Fitting a minibinder to the sigma subunit SigZ

An aspartate stands out on the binding site of SigZ, an RNA polymerase sigma subunit from Tenacibaculum. It places a negative charge at the edge of a largely hydrophobic surface, close to several lysines and arginines.

Target sequence: MSFNIVWNQYRNELFNFLKSKIENKSFAEDLLQEVAIKFYKELSRGVLIENKRAWLYKVANNLIIDYYRKRVKQENISFIYKQELDIEEEPCVCELSGFVIQNYLPKEYAEPLFLSDIEKVPQKIIAKQLNLSLPATKSRIKRARVKLKELIESCVDLLFNNQGQVVDFTLKNSCELPTELKLEMQKMKINL

Starting minibinder: MDKETAEQLAEYFFKLARLLQLINALIDSDADDDDPVVQELRDIIWELKYGDDAEVFRRFRNQ

Co-folded model of the target and the binder:
């Protein structure tokens, strides 16, 4: 079966999958093109691909992992540099937008956590990509979640009632929020 | 700040509280992808990253 026939059959669902995993549409388009190139090259080798859909999604998943692994490395260096230069600017959980985990966690925790809990990559696939056993992968994800919890707690104190339900929260001084936003949050608490 | 922004912030931080509860439930667990606690944790993290409540932080950080 020719490249064009199979590619046209799957490209739209692959692109939707990539967009669900990559916030930046331009990067999702770049990864889609890279899947196409890898598929074309594999067909040109004469290798029989029995399940073309599964093969394409495996390649797409691998490219997503590689994309975020590269960003974790770059942002890990920047994260370390920032922490060394400005001790009073601690990481803030309020930046749980798409890059907080990668910017504020050690690489060995950020990558598996991002793949597992943001990108929802199955744990068996993560284990294969990281060259780890499945139990080791689960353990690393568990430890990464604990590190995320510690990061959140460095920014926020949660207030609980006697039944263990959260009833309010207090921002710590180390939390990097704009002053205007902090003032508005104080007004909200007063009314509660 | 208007009421909508205040509600977005409140919901965001209540989701953070829920996330912490879910992480605590998983600390000693060998839970896999199919575990309901893992599924809810992933949903909460998605909402914290991409949800409407999270947009308030991006808006203020860009000012």
């Amino acid at each position: 079966m020719s490249f064009n026939i199979v590619w046209n059959q799957y490209r739209n669902e692959l692109f939707n999958f990539l967009k669900s995993k990559i916030e930046n549409k331009s990067f999702a388009e770049d990864l889609l093109q890279e899947v196409a190139i890898k598929f074309y090259k594999e067909l040109s080798r004469g290798v029989l691909i029995e399940n073309k859909r599964a093969w394409l999604y495996k390649v797409a998943n691998n490219l997503i992992i590689d994309y975020y692994r590269k960003r974790v490395k770059q942002e890990n260096i920047s994260f370390i540099y920032k922490q060394e230069l400005d001790i009073e600017e601690e990481p803030c959980v309020c930046e749980l937008s798409g890059f907080v985990i990668q910017n504020y966690l050690p690489k060995e925790y950020a990558e598996p956590l991002f793949l597992s809990d943001i990108e929802k990559v199955p744990q068996k696939i993560i284990a294969k990509q990281l060259n780890l056993s499945l139990p080791a992968t689960k353990s690393r994800i568990k430890r990464a979640r604990v590190k995320l919890k510690e990061l959140i707690e460095s920014c926020v104190d949660l207030l609980f009632n006697n039944q263990g339900q959260v009833v309010d929260f207090t921002l710590k001084n180390s939390c990097e929020l704009p002053t205007e936003l902090k003032l508005e949050m104080q007004k909200m608490k007063i009314n509660l | 700040m208007d009421k909508e922004t205040a509600e977005q912030l409140a919901e965001y931080f209540f989701k953070l509280a829920r996330l912490l509860q879910l992480i605590n439930a998983l600390i000693d667990s060998d839970a896999d992808d199919d575990d309901p606690v893992v599924q809810e944790l992933r949903d909460i993290i998605w909402e914290l990253k991409y949800g409407d409540d999270a947009e308030v932080f991006r808006r203020f950080r860009n000012q």

That aspartate, target D117, forms a salt bridge with R42 on the second of the binder's three helices. The first helix lays hydrophobic side chains against target L96, I152 and L158, and the third reaches target C94 and L181. The binder has 63 residues, so any higher number belongs to the target, and every substitution is made in the binder. All structures and effects here are computed, and none comes from a binding measurement.

Round 1 tries D33E in the loop after the first helix, where D33 touches target P122 and Q123 and hydrogen bonds to the Q123 backbone. Predicted affinity increases, and this design becomes the baseline, the best so far, against which new variants are judged. E33 keeps both interactions with Q123 but leaves P122. The longer side chain may reach the backbone more comfortably.

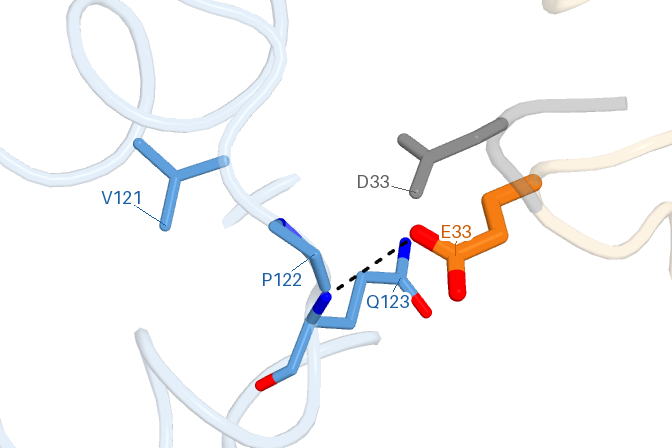
D33E beside target V121, P122 and Q123, with the old side chain gray, the new one orange and target residues blue. Only one of the repeated predictions is pictured each time, with dashes for its possible hydrogen bonds; the discussion ignores those that don't recur across predictions.

Round 2 makes L16D/R42W. In the first helix, L16 rests against target I152, while R42 pairs with target D117 and hydrogen bonds to S116. The modelled interaction gets much weaker, and the binder can no longer be placed reliably. Burying a carboxylate and removing a salt bridge are both plausible causes.

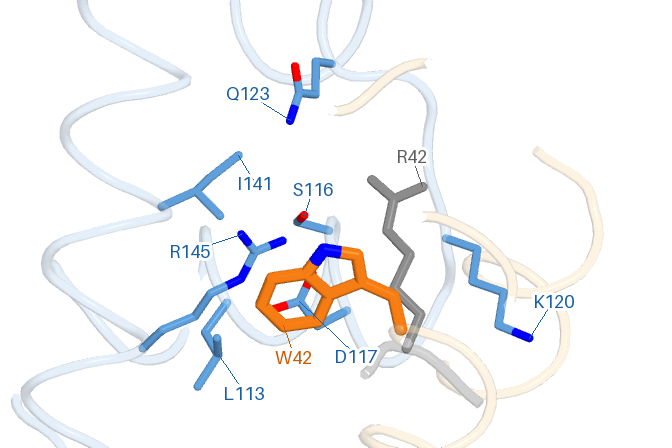
R42W laid onto the earlier pose, near target S116, D117, K120 and R145.

Round 3 tests L9I/I45M. L9, in the first helix, touches target M188, and I45, in the second, touches D117 and I118. The pair is predicted to strengthen binding and joins the baseline. I9 meets target M185, while M45 keeps the old contacts and adds L113 and L148. Flexible methionine probably reaches further into this hydrophobic patch, though either substitution could contribute.

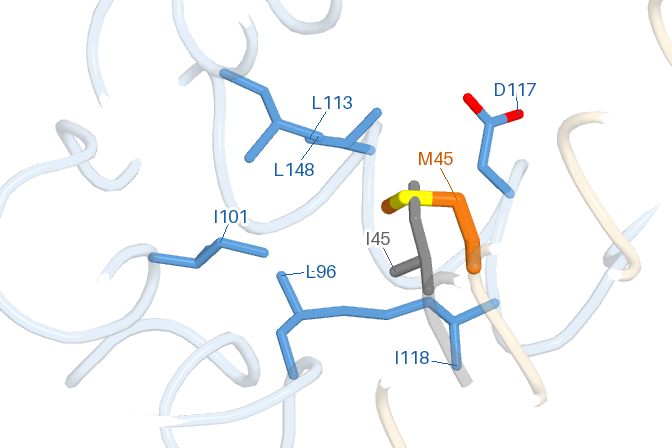
I45M among target L113, D117, I118 and L148.

Round 4 combines K49T/D52E/F60W. K49, in the second helix, lies against target L96, S97 and I118. In the third helix, D52 has no lasting contact and F60 touches target E180 and L181. Predicted affinity is essentially unchanged, so the baseline stays. In a shifted pose, T49 keeps I118 and its backbone hydrogen bonds to target K21, W60 keeps L181, and E52 remains free. Gains and losses may cancel.

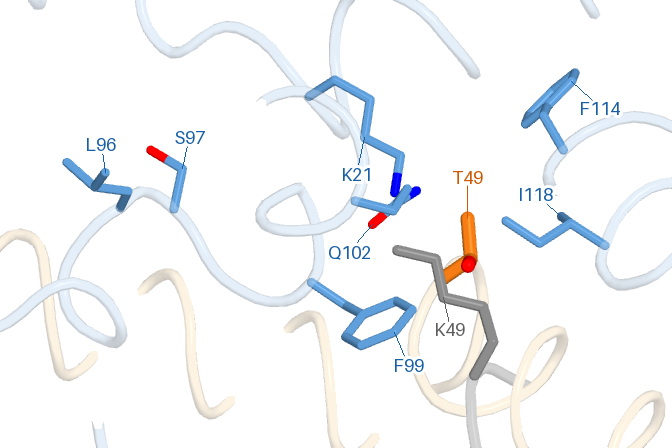
K49T with target K21, L96, S97 and I118.

Round 5 brings L19M/G51A. L19, in the first helix, only grazes target L148 and I152, and loop residue G51 has no steady partner. The modelled interaction gets weaker. M19 settles against L148, A51 engages nothing, and binder I9 and L41 lose target M185 and D117 respectively. The longer side chain may disturb packing elsewhere.

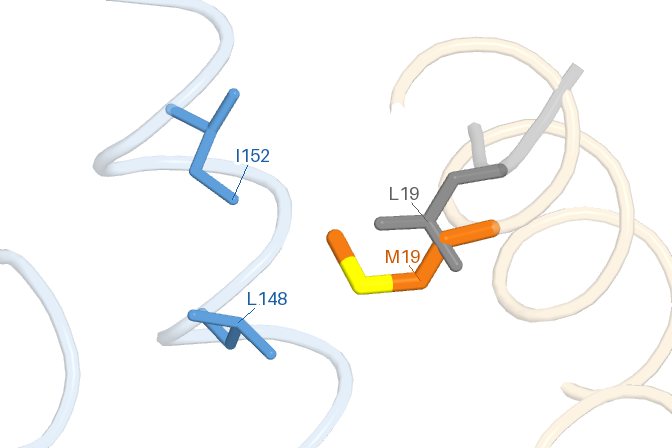
L19M next to target L148 and I152.

Round 6 introduces E7K/Q8K/F60W. Neither E7 nor Q8, in the first helix, holds a target contact, while F60 sits against target E180 and L181. Predicted affinity increases, and all three enter the baseline. The binder shifts, bringing K7 against target E184 and W60 against C94 and P178, with K8 still free. Positive charge plausibly suits this acidic stretch. W60 also appears in round 4 without a net gain, so any benefit from it may depend on context.

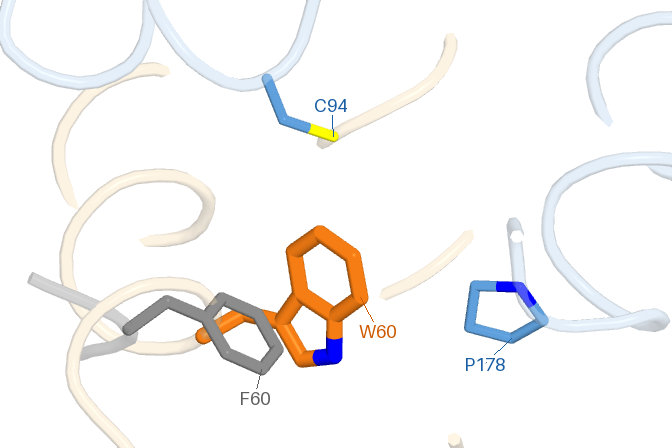
F60W by target C94 and P178, with the old binder laid onto the new pose.

Round 7 makes A6E/Q21E/E33D. In the first helix, A6 nestles against target E180, L181 and E184, and Q21 touches F160 and V166 and hydrogen bonds to the G164 backbone. E33 holds target Q123. The set is predicted to weaken binding greatly. E6 lies near the like charge of E184, E21 moves its hydrogen bond to the V166 backbone, and D33 regains P122. Repulsion is a likely cost, perhaps compounded by undoing round 1.

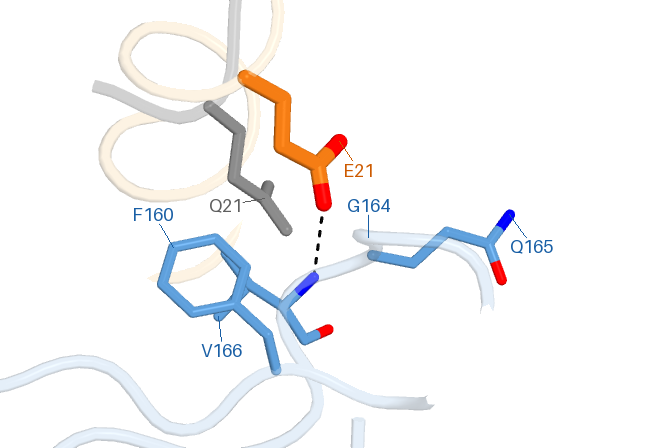
Q21E with target F160, G164, Q165 and V166.

Round 8 tries I9L/R58F. I9 now touches target L181, and R58, in the third helix, touches G98. Predicted affinity decreases. L9 still meets L181, but F58 finds no stable partner, and binder M45, L48 and K49 each lose an interaction with target F99. A looser hold on that loop may be responsible.

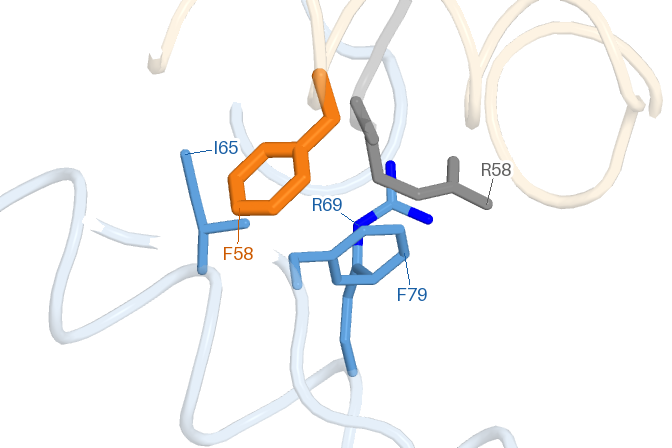
R58F with target I65, R69 and F79, the old binder laid onto the new pose.

Round 9 tests Q21I/R58L, replacing the glutamine that meets target F160, G164 and V166 and the arginine beside G98. The modelled interaction is about as strong as before, and the baseline stands. I21 lies against target L158 and V166, while L58 only brushes S97 and G98. Hydrophobic contact may make up for the lost hydrogen bond.

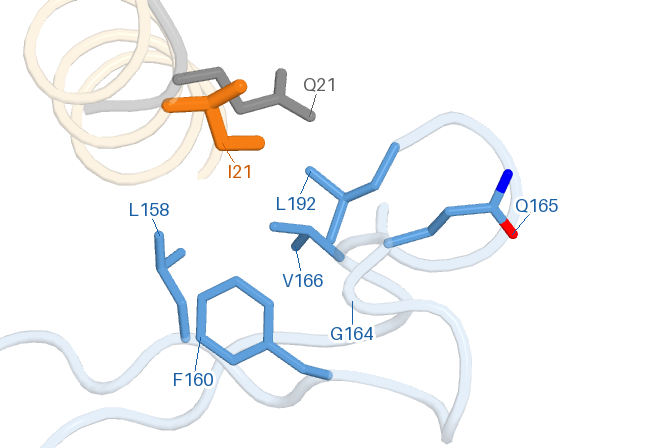
Q21I among target L158, F160, G164 and V166.

Round 10 pairs Q21E/M45L. Q21 hydrogen bonds to target G164, and M45 spans F99, L113, D117, I118 and L148. Predicted affinity decreases sharply. E21 again turns to Q165 and V166, and L45 retains only D117. Leucine seems too short for the patch, although the new charge at position 21 may share the blame.

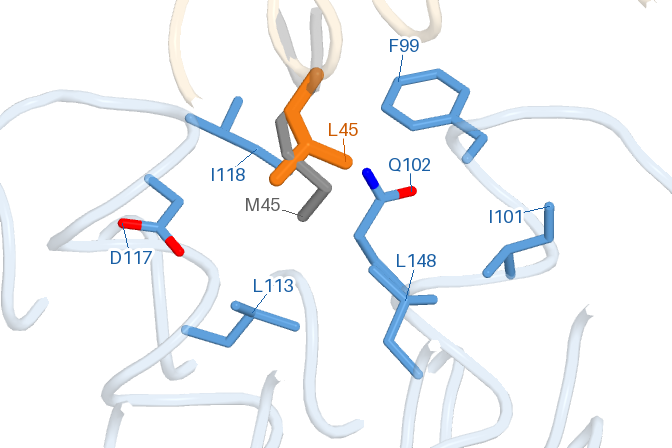
M45L facing target F99, L113, D117, I118 and L148.

Round 11 makes E33T alone, at the glutamate bonded to the target Q123 backbone. This is predicted to weaken binding. T33 scarcely reaches Q123, and binder R42 loses its salt bridge to D117. Both acidic residues tried here make the backbone hydrogen bond, so threonine probably lacks the necessary reach or charge.

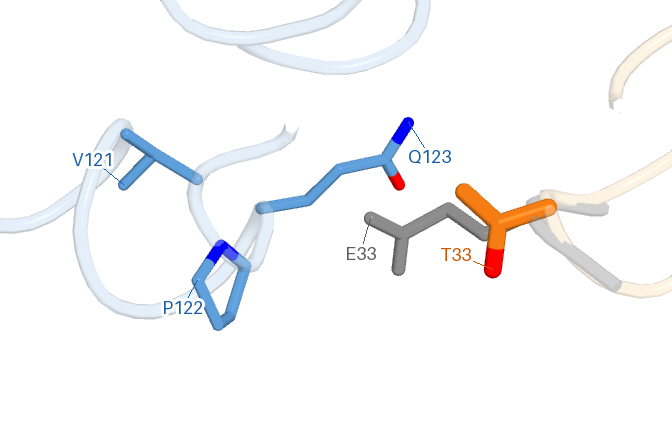
E33T beside target V121, P122 and Q123.

Round 12 combines A6L/E33D/K49F. A6 touches target E180, L181 and E184, and E33 holds Q123. K49 now forms a salt bridge with target E75 and hydrogen bonds to the G98 and F99 backbone. The modelled interaction gets weaker. L6 and D33 keep those partners, while F49 trades the polar bonds for contact with target L96, S97, I101 and F114. The added packing may not repay that loss, though E33D is itself a suspect.

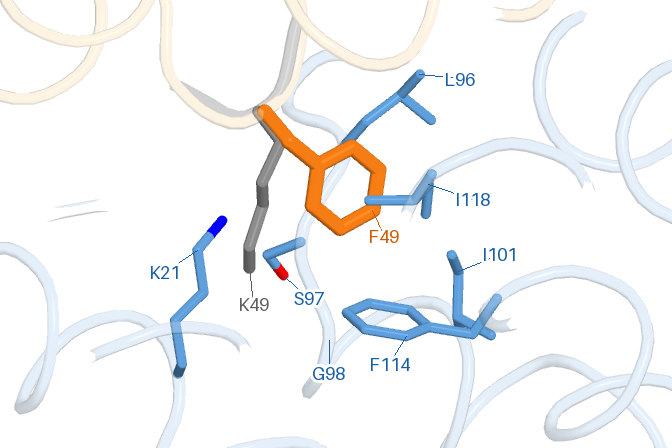
K49F near target L96, S97, I101, F114 and I118, with the old binder laid onto the new pose.

Round 13 applies L19M by itself, where L19 now rests on target I152. Predicted affinity decreases steeply. M19 adds target L148, but binder Y12 and L16 lose L96, and L41 loses D117. As in round 5, methionine appears to gain a local contact at its neighbours' expense.

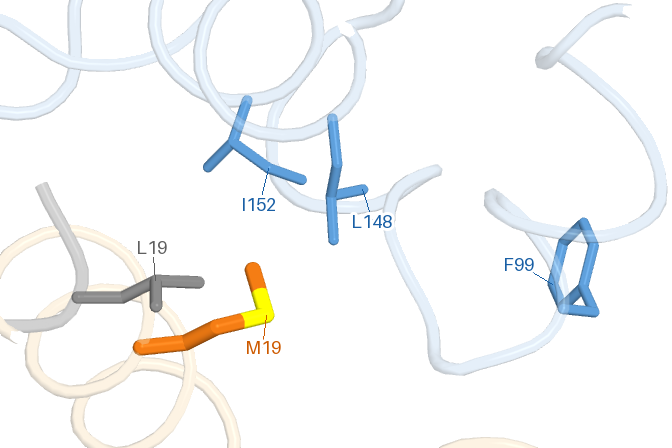
L19M with target F99, L148 and I152.

Round 14 tries A6Q/Y12F/M45L. A6 sits by target E180, L181 and E184, Y12 in the same helix hydrogen bonds to the L96 backbone, and M45 fills its hydrophobic patch. The combination is predicted to weaken binding. The pose moves, leaving Q6 on target M188, F12 on S97 without the hydrogen bond, and L45 on D117 alone. Any of the three could account for the loss.

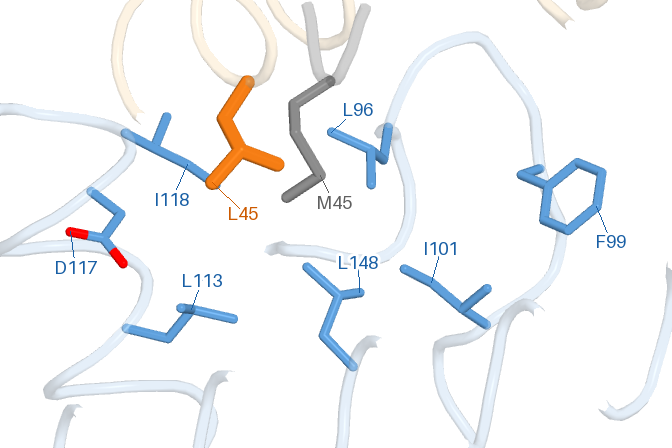
M45L among target F99, L113, D117, I118 and L148.

Round 15 places L16F/I23Y in the first helix. L16 touches target L96 and I152, and I23 lies along R145 and K149. The modelled interaction gets far weaker. Both rings keep the same partners, yet binder N24 and I27 lose K149 and M45 loses F99. The extra bulk may prop the surfaces apart.

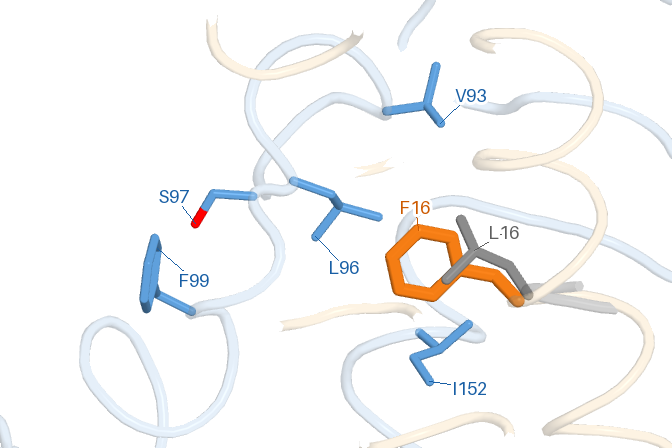
L16F near target V93, L96, F99 and I152.

Round 16 isolates I9L, at the isoleucine touching target L181. Predicted affinity decreases. L9 still meets L181, but binder K49 loses its hydrogen bond to F99 and W60 leaves P178. The local contact does not explain the preference, but this substitution could account for the decline in round 8.

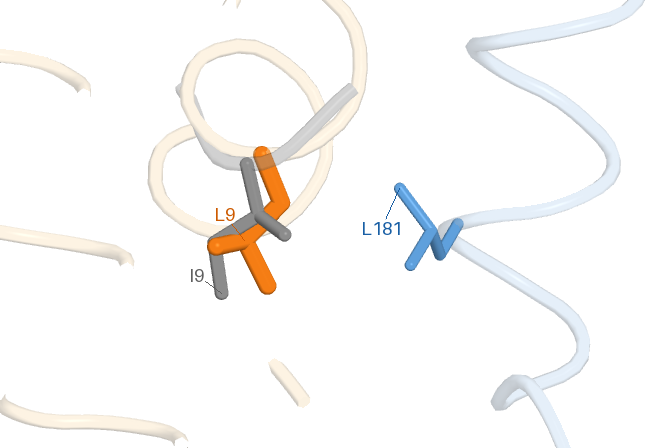
I9L against target L181.

The best design is the baseline from round 6, carrying E7K/Q8K/L9I/D33E/I45M/F60W, and it is predicted to bind far more strongly than the start.

Final sequence: MDKETAKKIAEYFFKLARLLQLINALIDSDADEDDPVVQELRDIMWELKYGDDAEVFRRWRNQ

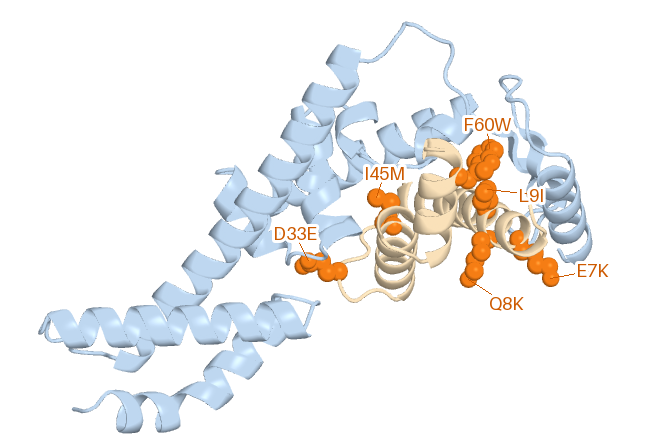
The final complex, with the target pale blue, the binder pale orange and side chains that differ from the start as orange spheres.

For this target, the predictions favor a first helix with closely fitted aliphatic side chains: isoleucine at 9 and leucine at 19, each tested alone, and less certainly alanine at 6, leucine at 16 and isoleucine at 23. Glutamate at 33 suits the target Q123 backbone. Grouped substitutions suggest keeping arginine at 42 for target D117, methionine at 45 for the patch around L113 and L148, and lysine at 49 for E75 and the G98 and F99 backbone. Lysines at 7 and 8 and tryptophan at 60 are favored as a set. The predictions argue against extra bulk in the middle of the first helix, shorter side chains at 33 or 45, and acidic residues facing target I152 or E184.